Interviewer: The target is the secretion accessory protein EsaB/YukD from Bacillales: MENKHINVTVDFSEWQENAIYDLRIPAHQPVRQLIVNLAETLGLSQRLSEHQRFVIKISNKSMVVSDDELLLNHDVTDGDILVIQA

The starting binder is a 126-residue nanobody: AVQLQASGGGFVQPGGSLRLSCAASGFTFGSSYMGWFRQAPGKEREFVSAIDDEGSDTYYADSVKGRFTISRDNSKNTVYLQMNSLRAEDTATYYCAYLTEDDFRPDDGFDVIVVWGQGTQVTVSS

Predicted structure:
Amino acid sequence: MENKHINVTVDFSEWQENAIYDLRIPAHQPVRQLIVNLAETLGLSQRLSEHQRFVIKISNKSMVVSDDELLLNHDVTDGDILVIQA
Amino acid sequence: AVQLQASGGGFVQPGGSLRLSCAASGFTFGSSYMGWFRQAPGKEREFVSAIDDEGSDTYYADSVKGRFTISRDNSKNTVYLQMNSLRAEDTATYYCAYLTEDDFRPDDGFDVIVVWGQGTQVTVSS
């Protein structure tokens, strides 16, 4: 099974001012696990809550991905801007 | 906010040398790697070199072994790439990277999150 990675901009600015990062991320993980891993990598873990539902808004494509889905199953590609919303 | 700031690029003739610097801030430095990738026009970004948080483990792509040396200054949270014997094929945008992997293996390409810095251009031309 081949892993898919994409180079995207991930925008956590709703969580912390200026928390916008250029990242290479795996696209084959469930979105919730991806958000947890990103928050831990970027020092944002205090914003995680066991009851919090997240979505990823693909702002340059007017598309939304729910936290129980995979980015791989959507048209999310290199250069996209992913806004993390709670 | 975490930041990576790369500098030191420029124009150089074949056989010349350059030293790149990458200053990191805002990261909690545990078991992690910092390193360099490069991207030539029309190509995918490729691994160049990496160094662990204590400076004891270093890694190099085969194409740069013996010519490039990675090092770090712990007092400044800065990683350096000394590039000697530069060739035209080294022309690329060089990106500093922070990698969240205790057991870094440049050949394996697994589920590693990479935080990219801004690129610095290196041009090797006659």

Where do they meet?

Designer: Along a target strand and a neighboring helix. Numbering each chain sequentially, binder V114 in CDR3 and framework W116 pair their backbones with target R24 and D22. Between them, binder V115 rests on target L23. Binder I113 lies against the target helix at N37 and L38, and binder T100 at T41. Hydrogen bonds also link binder V2, F110 and D111 to target Y21, H5 and H28, respectively. All structures and binding changes here are computed by a model, not measured.

Interviewer: Each variant is compared with its parent, the best design so far. What does the binder variant F110S+I113V do?

Designer: It is predicted to destabilize the complex greatly. Both CDR3 side chains shrink, including the one against target N37 and L38, and no reliable pose emerges. Lost hydrophobic packing is plausible, but the two effects cannot be separated.

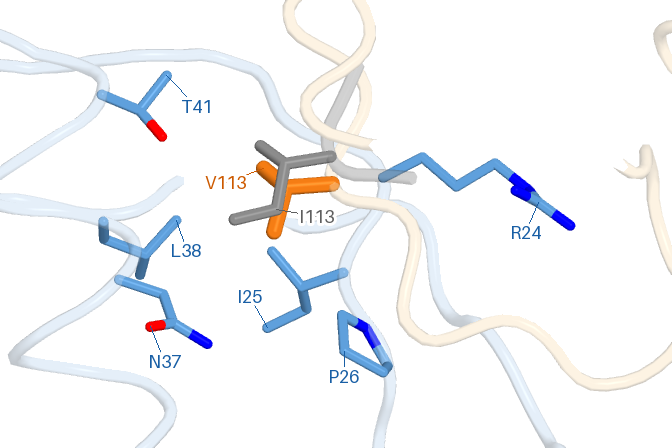
I113V, with the old side chain gray, the new one orange, and target residues including N37, L38 and T41 blue. Throughout, dashed lines are the polar contacts of just the one model drawn; the text counts only contacts that most of the models share.

Interviewer: What about T100F+G109A?

Designer: The predicted effect is negative. A large ring replaces the threonine against target T41, while the glycine grazing target H5 gains a methyl group. Either could crowd the interface, though the variant's placement is uncertain.

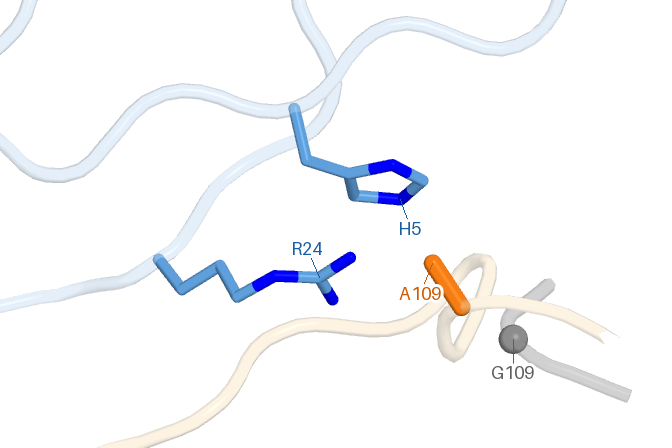
G109A beside target H5 and R24.

Interviewer: And R105N+V114I?

Designer: This pair is predicted to stabilize the complex and becomes the parent. Binder position 105 has no lasting target contact in either form. I114 keeps valine's backbone bond and packing with target R24. Its extra carbon may cover the arginine's nonpolar stem better, although this pair alone cannot assign credit.

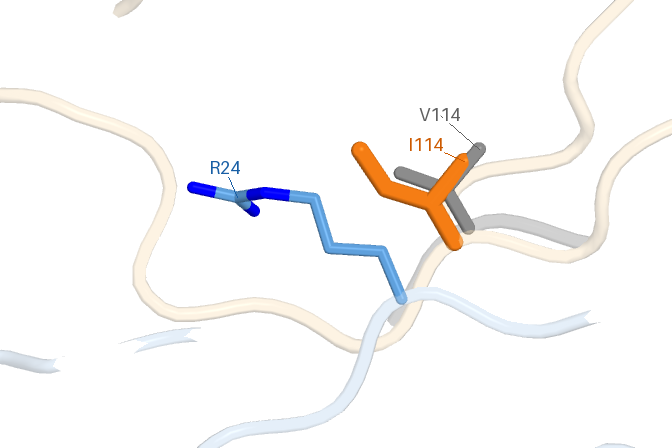
V114I beside target R24.

Interviewer: How does F27N+F110P fare?

Designer: The predicted effect is positive, and both substitutions carry forward. Position 27 in CDR1 only skims the target before and after. P110 keeps the backbone bond to target H5, trades one to R24 for one to H28, and rests against N3. New hydrogen bonds also join binder V2, G109 and D111 to target L42, H5 and Q29, respectively. Proline restricts the backbone and may hold CDR3 in a suitable shape, though N27 could contribute.

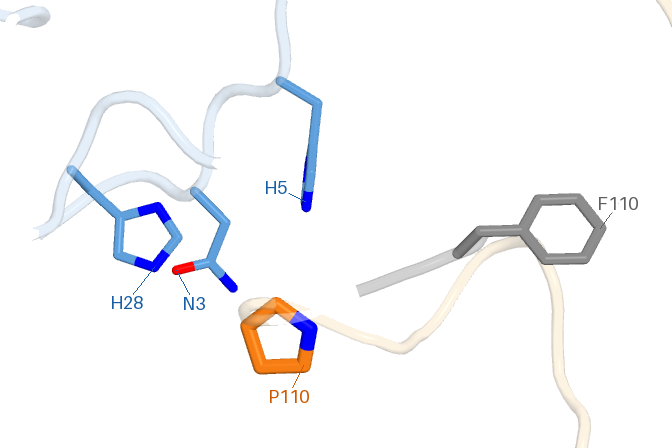
F110P with target N3, H5 and H28, the old binder laid onto the new pose.

Interviewer: What happens with P110L?

Designer: The predicted effect is strongly negative. Leucine retains the backbone bond to target H5 but loses the contacts with N3 and H28. Since leucine is also nonpolar, proline's shape probably matters more here than its hydrophobicity.

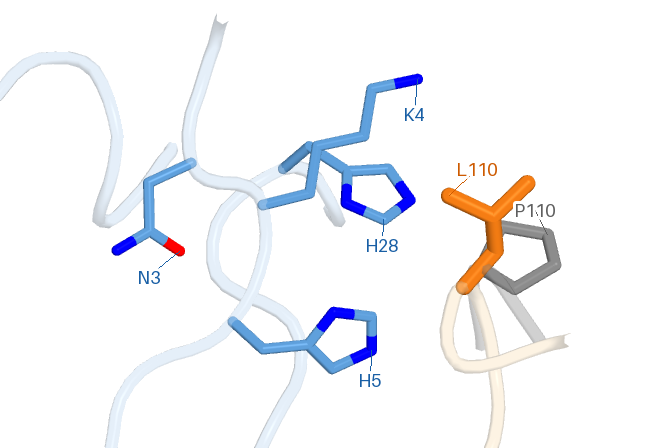
P110L among target N3, K4, H5 and H28.

Interviewer: And I114D?

Designer: It is predicted to destabilize the complex severely. The parent's isoleucine lies along target R24, whereas the aspartate variant has no dependable pose. An acid beside arginine might look attractive, but this position seems to need nonpolar packing and strand geometry, and aspartate is poor at both.

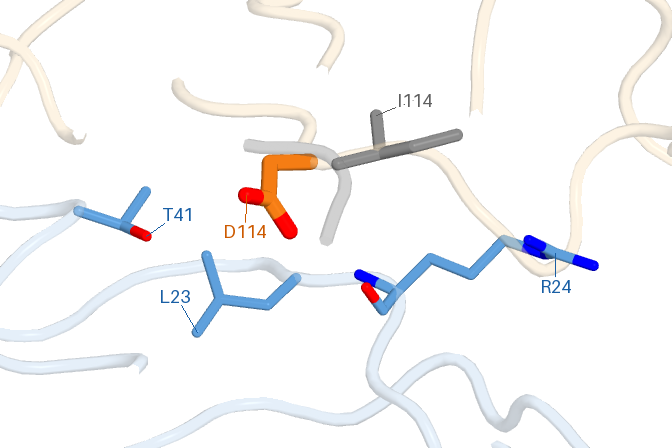
I114D laid onto the parent's pose, with target L23, R24 and T41.

Interviewer: What does I113Y+V115N do?

Designer: It has a large negative predicted effect. In the parent, I113 meets target N37 and L38, and V115 meets target L23 and L42. The variant cannot be placed with confidence. Tyrosine may be too bulky, or asparagine too polar for those leucines, or both.

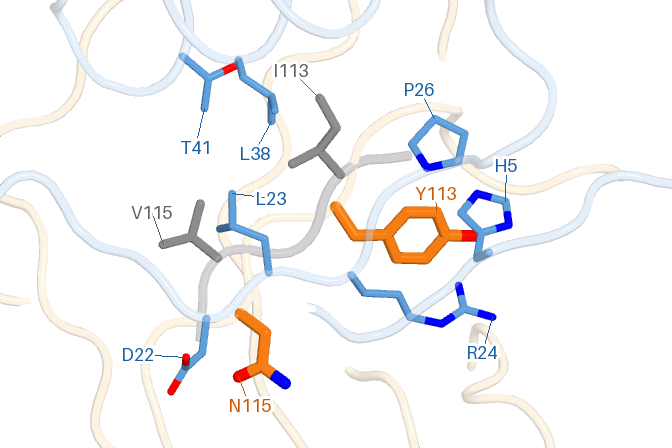
I113Y+V115N with target residues including L23, P26, L38 and T41.

Interviewer: How about F104L+D111N?

Designer: The predicted effect is roughly neutral, so the parent stays. Neither residue at binder position 104 engages the target consistently. N111 keeps the hydrogen bond to target Q29 and drops the one to H28, while binder Y98 and V115 lose packing with target T41 and L42, respectively. This suggests that a neutral polar group can serve at 111.

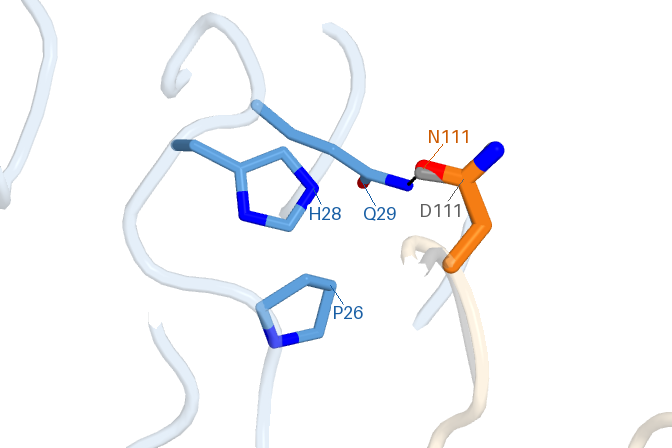
D111N near target P26, H28 and Q29.

Interviewer: And T100S+I113R?

Designer: That variant is predicted to destabilize the complex sharply. Both original residues lie against the target helix, and no convincing pose remains. Serine removes a methyl group near target T41, and arginine brings a long, charged chain toward target L38. Either could spoil the packing.

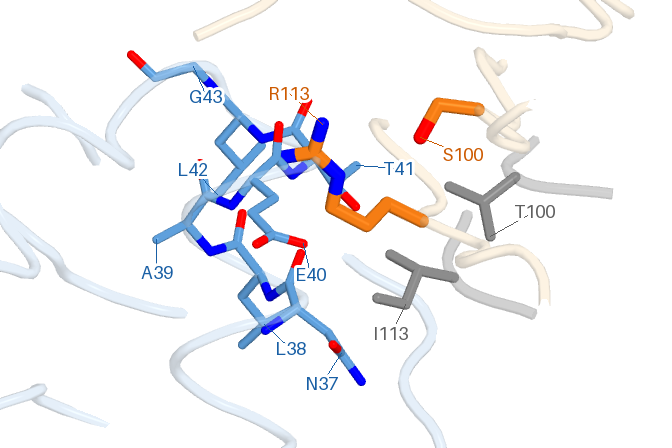
T100S+I113R laid onto the parent's pose, with target residues N37 through G43.

Interviewer: What does P110Y give?

Designer: A strongly negative predicted effect. Tyrosine only brushes target H5, giving up proline's packing and backbone bonds. Binder V2 and Y98 also lose their contacts with target L42 and T41, suggesting that a change in this loop can shift distant parts of the interface.

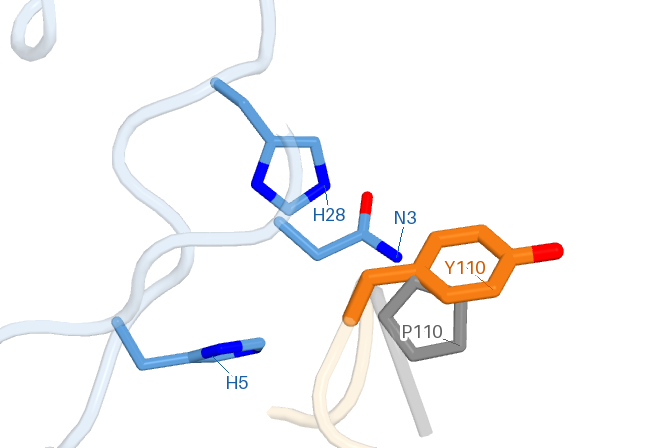
P110Y with target N3, H5 and H28.

Interviewer: What about N27Q+G109V?

Designer: The pair is predicted to destabilize the complex greatly. The parent's N27 just grazes target L42 and G43, while its G109 backbone bonds to target H5. Valine may resist a bend that glycine allows, but with two substitutions and no trustworthy pose, that is tentative.

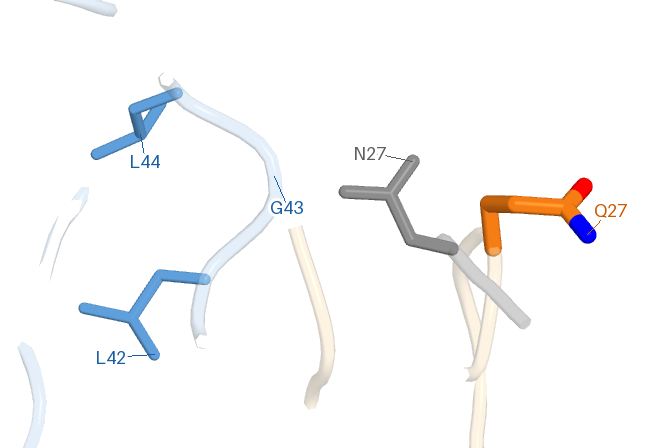
N27Q near target L42, G43 and L44.

Interviewer: How does D111L fare?

Designer: Its predicted effect is large and negative. Leucine's side chain cannot make aspartate's hydrogen bonds to target H28 and Q29, and the binder's placement becomes uncertain. The two residues are similar in shape, so lost polarity is the likely cause.

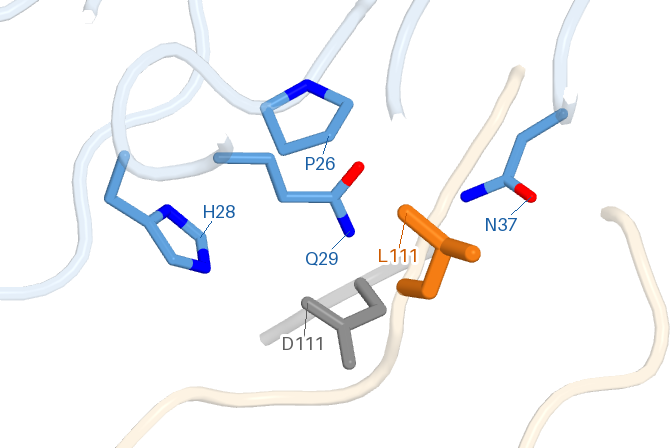
D111L with target P26, H28, Q29 and N37.

Interviewer: And Y98G+I114L?

Designer: Together they are predicted to destabilize the complex severely. Glycine removes the ring resting on target T41, and leucine moves the branch point of the side chain against target R24. No clear pose results, and either substitution could be responsible.

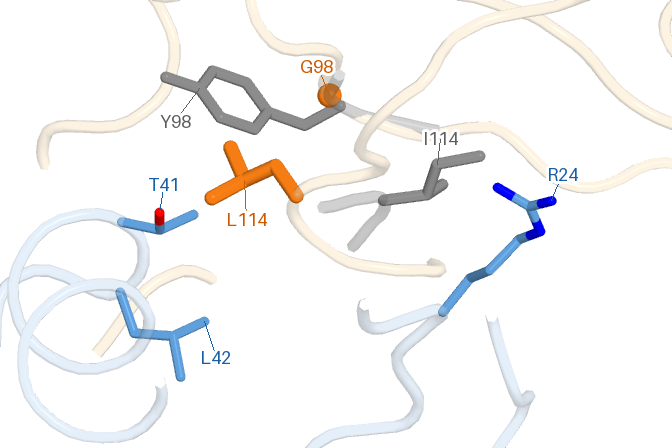
Y98G+I114L laid onto the parent's pose, with target R24, T41 and L42.

Interviewer: What happens with D111T?

Designer: The predicted effect is negative. Hydrogen bonds to target H28 and Q29 give way to faint contact with P26 and Q29, and binder P110 loses its backbone bond to target H5. Threonine is polar, but its hydroxyl may not reach far enough.

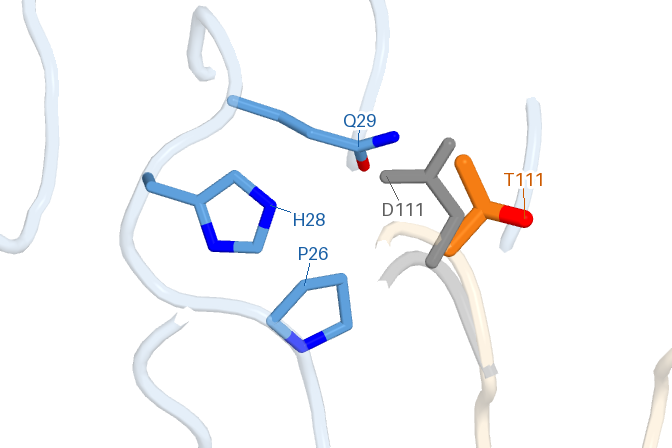
D111T beside target P26, H28 and Q29.

Interviewer: What about G109L?

Designer: It is predicted to destabilize the complex strongly. The backbone bond at 109 switches from target H5 to R24. Binder P110 also loses its bond to H5, and binder V2 lets go of target L42. The loop apparently rearranges to accommodate a side chain.

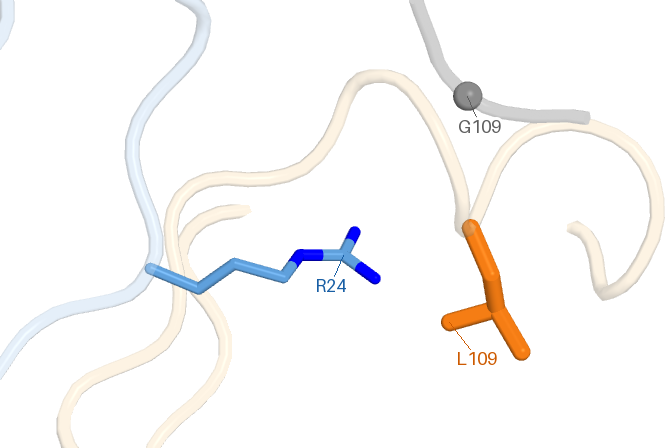
G109L beside target R24.

Interviewer: And V112P?

Designer: Here the predicted effect is negative. Valine's backbone bond to target H5 disappears, as does that of binder P110, leaving P112 only skimming target H5 and R24. Proline has no backbone NH and few available conformations, and either property could matter. What suits one loop position need not suit another nearby.

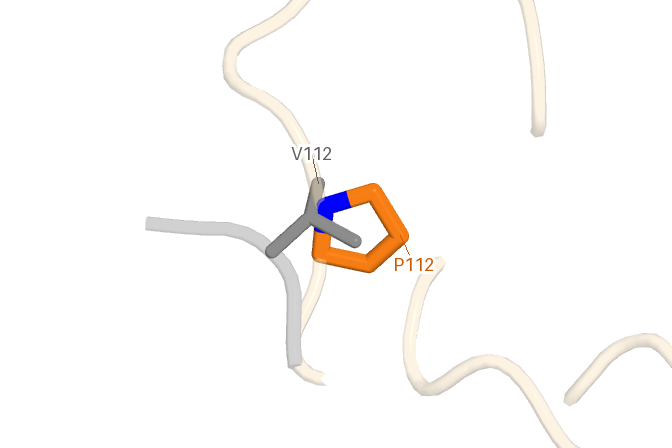
V112P, with no target residue close enough to draw.

Interviewer: What does I114V do?

Designer: It is predicted to destabilize the complex greatly. The side chain against target R24 loses just one carbon, yet the pose becomes unreliable. This supports a role for isoleucine in the earlier R105N+V114I gain. The contacts do not explain the size of the drop, since valine makes the same ones in the starting design.

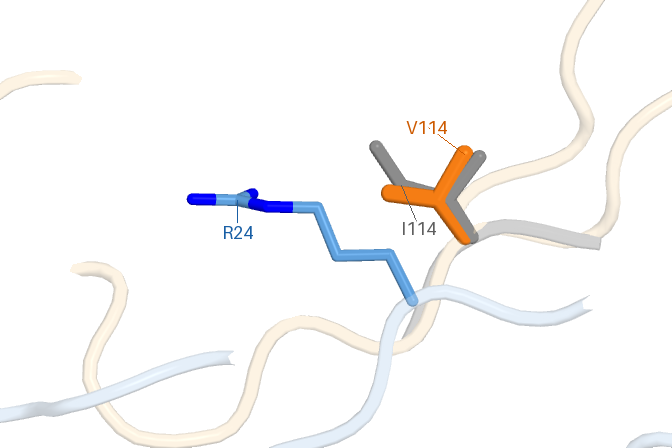
I114V next to target R24.

Interviewer: How about L99I?

Designer: The predicted effect is strongly positive, making this the parent. Neither residue at this CDR3 position touches the target steadily. Elsewhere, binder V112 gains packing on target H5, while binder V2 and Y98 lose their contacts with target L42 and T41. Isoleucine branches closer to the backbone and may favor a useful loop shape, but the contacts alone do not account for the gain.

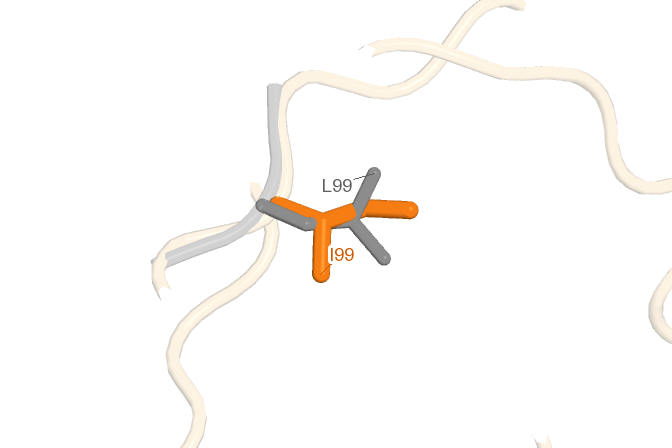
L99I, with no target residue near enough to show.

Interviewer: And N27T+G109L?

Designer: This pair is predicted to destabilize the complex sharply. Binder position 27 loses its faint contact with target T41. L109 keeps the backbone bond to target H5 and adds one to R24, and binder D111 gains a bond to target H28. However, binder D108 loses its packing on H5 and R24 and its salt bridge with R24. Those losses may outweigh the added bonds, and the result agrees with that of G109L alone.

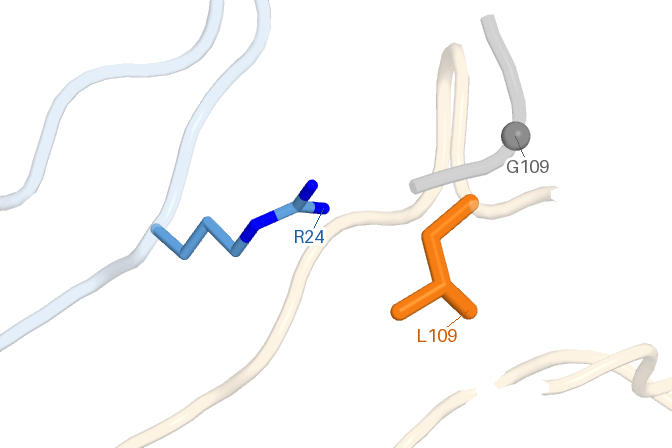
G109L with target R24.

Interviewer: Which design comes out best overall?

Designer: The one carrying F27N+L99I+R105N+F110P+V114I, which is predicted to bind far better than the start and has a confidently modelled interface: AVQLQASGGGFVQPGGSLRLSCAASGNTFGSSYMGWFRQAPGKEREFVSAIDDEGSDTYYADSVKGRFTISRDNSKNTVYLQMNSLRAEDTATYYCAYITEDDFNPDDGPDVIIVWGQGTQVTVSS

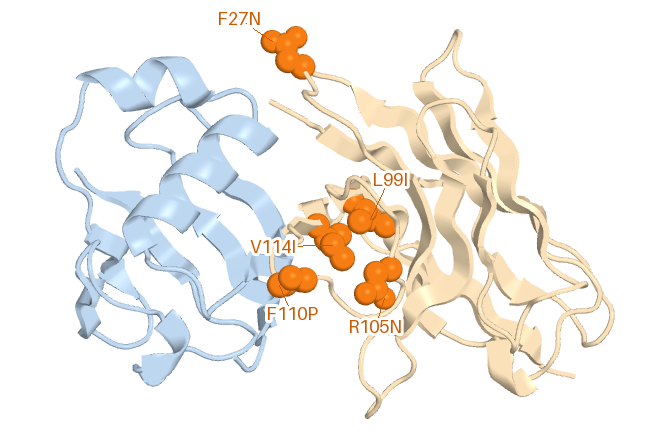
The whole final complex, with the target pale blue, the binder pale orange, and side chains that differ from the start as orange spheres.

Interviewer: So what does this target want from a binder?

Designer: The predictions favor a hydrophobic stretch at binder positions 113 to 116 that pairs with the target strand. I114 and W116 bond to the backbones of target R24 and D22, with W116 also reaching target N7. V115 covers target L23, while I113 and T100 meet the target helix. Isoleucine is preferred to valine or aspartate at 114. Smaller, aromatic and charged replacements at 113 all fare badly, though each comes with a second substitution.

Just before that stretch, the predictions favor glycine at 109 and proline at 110, near target H5 and H28. Binder position 111 suits a polar side chain that reaches target Q29, either aspartate or apparently asparagine, and binder D108 supplies an acid for target R24. Isoleucine is favored at 99 even without direct contact.

They argue against bulk at 109, leucine or tyrosine at 110, a nonpolar or short side chain at 111, proline at 112, and charge within the hydrophobic stretch.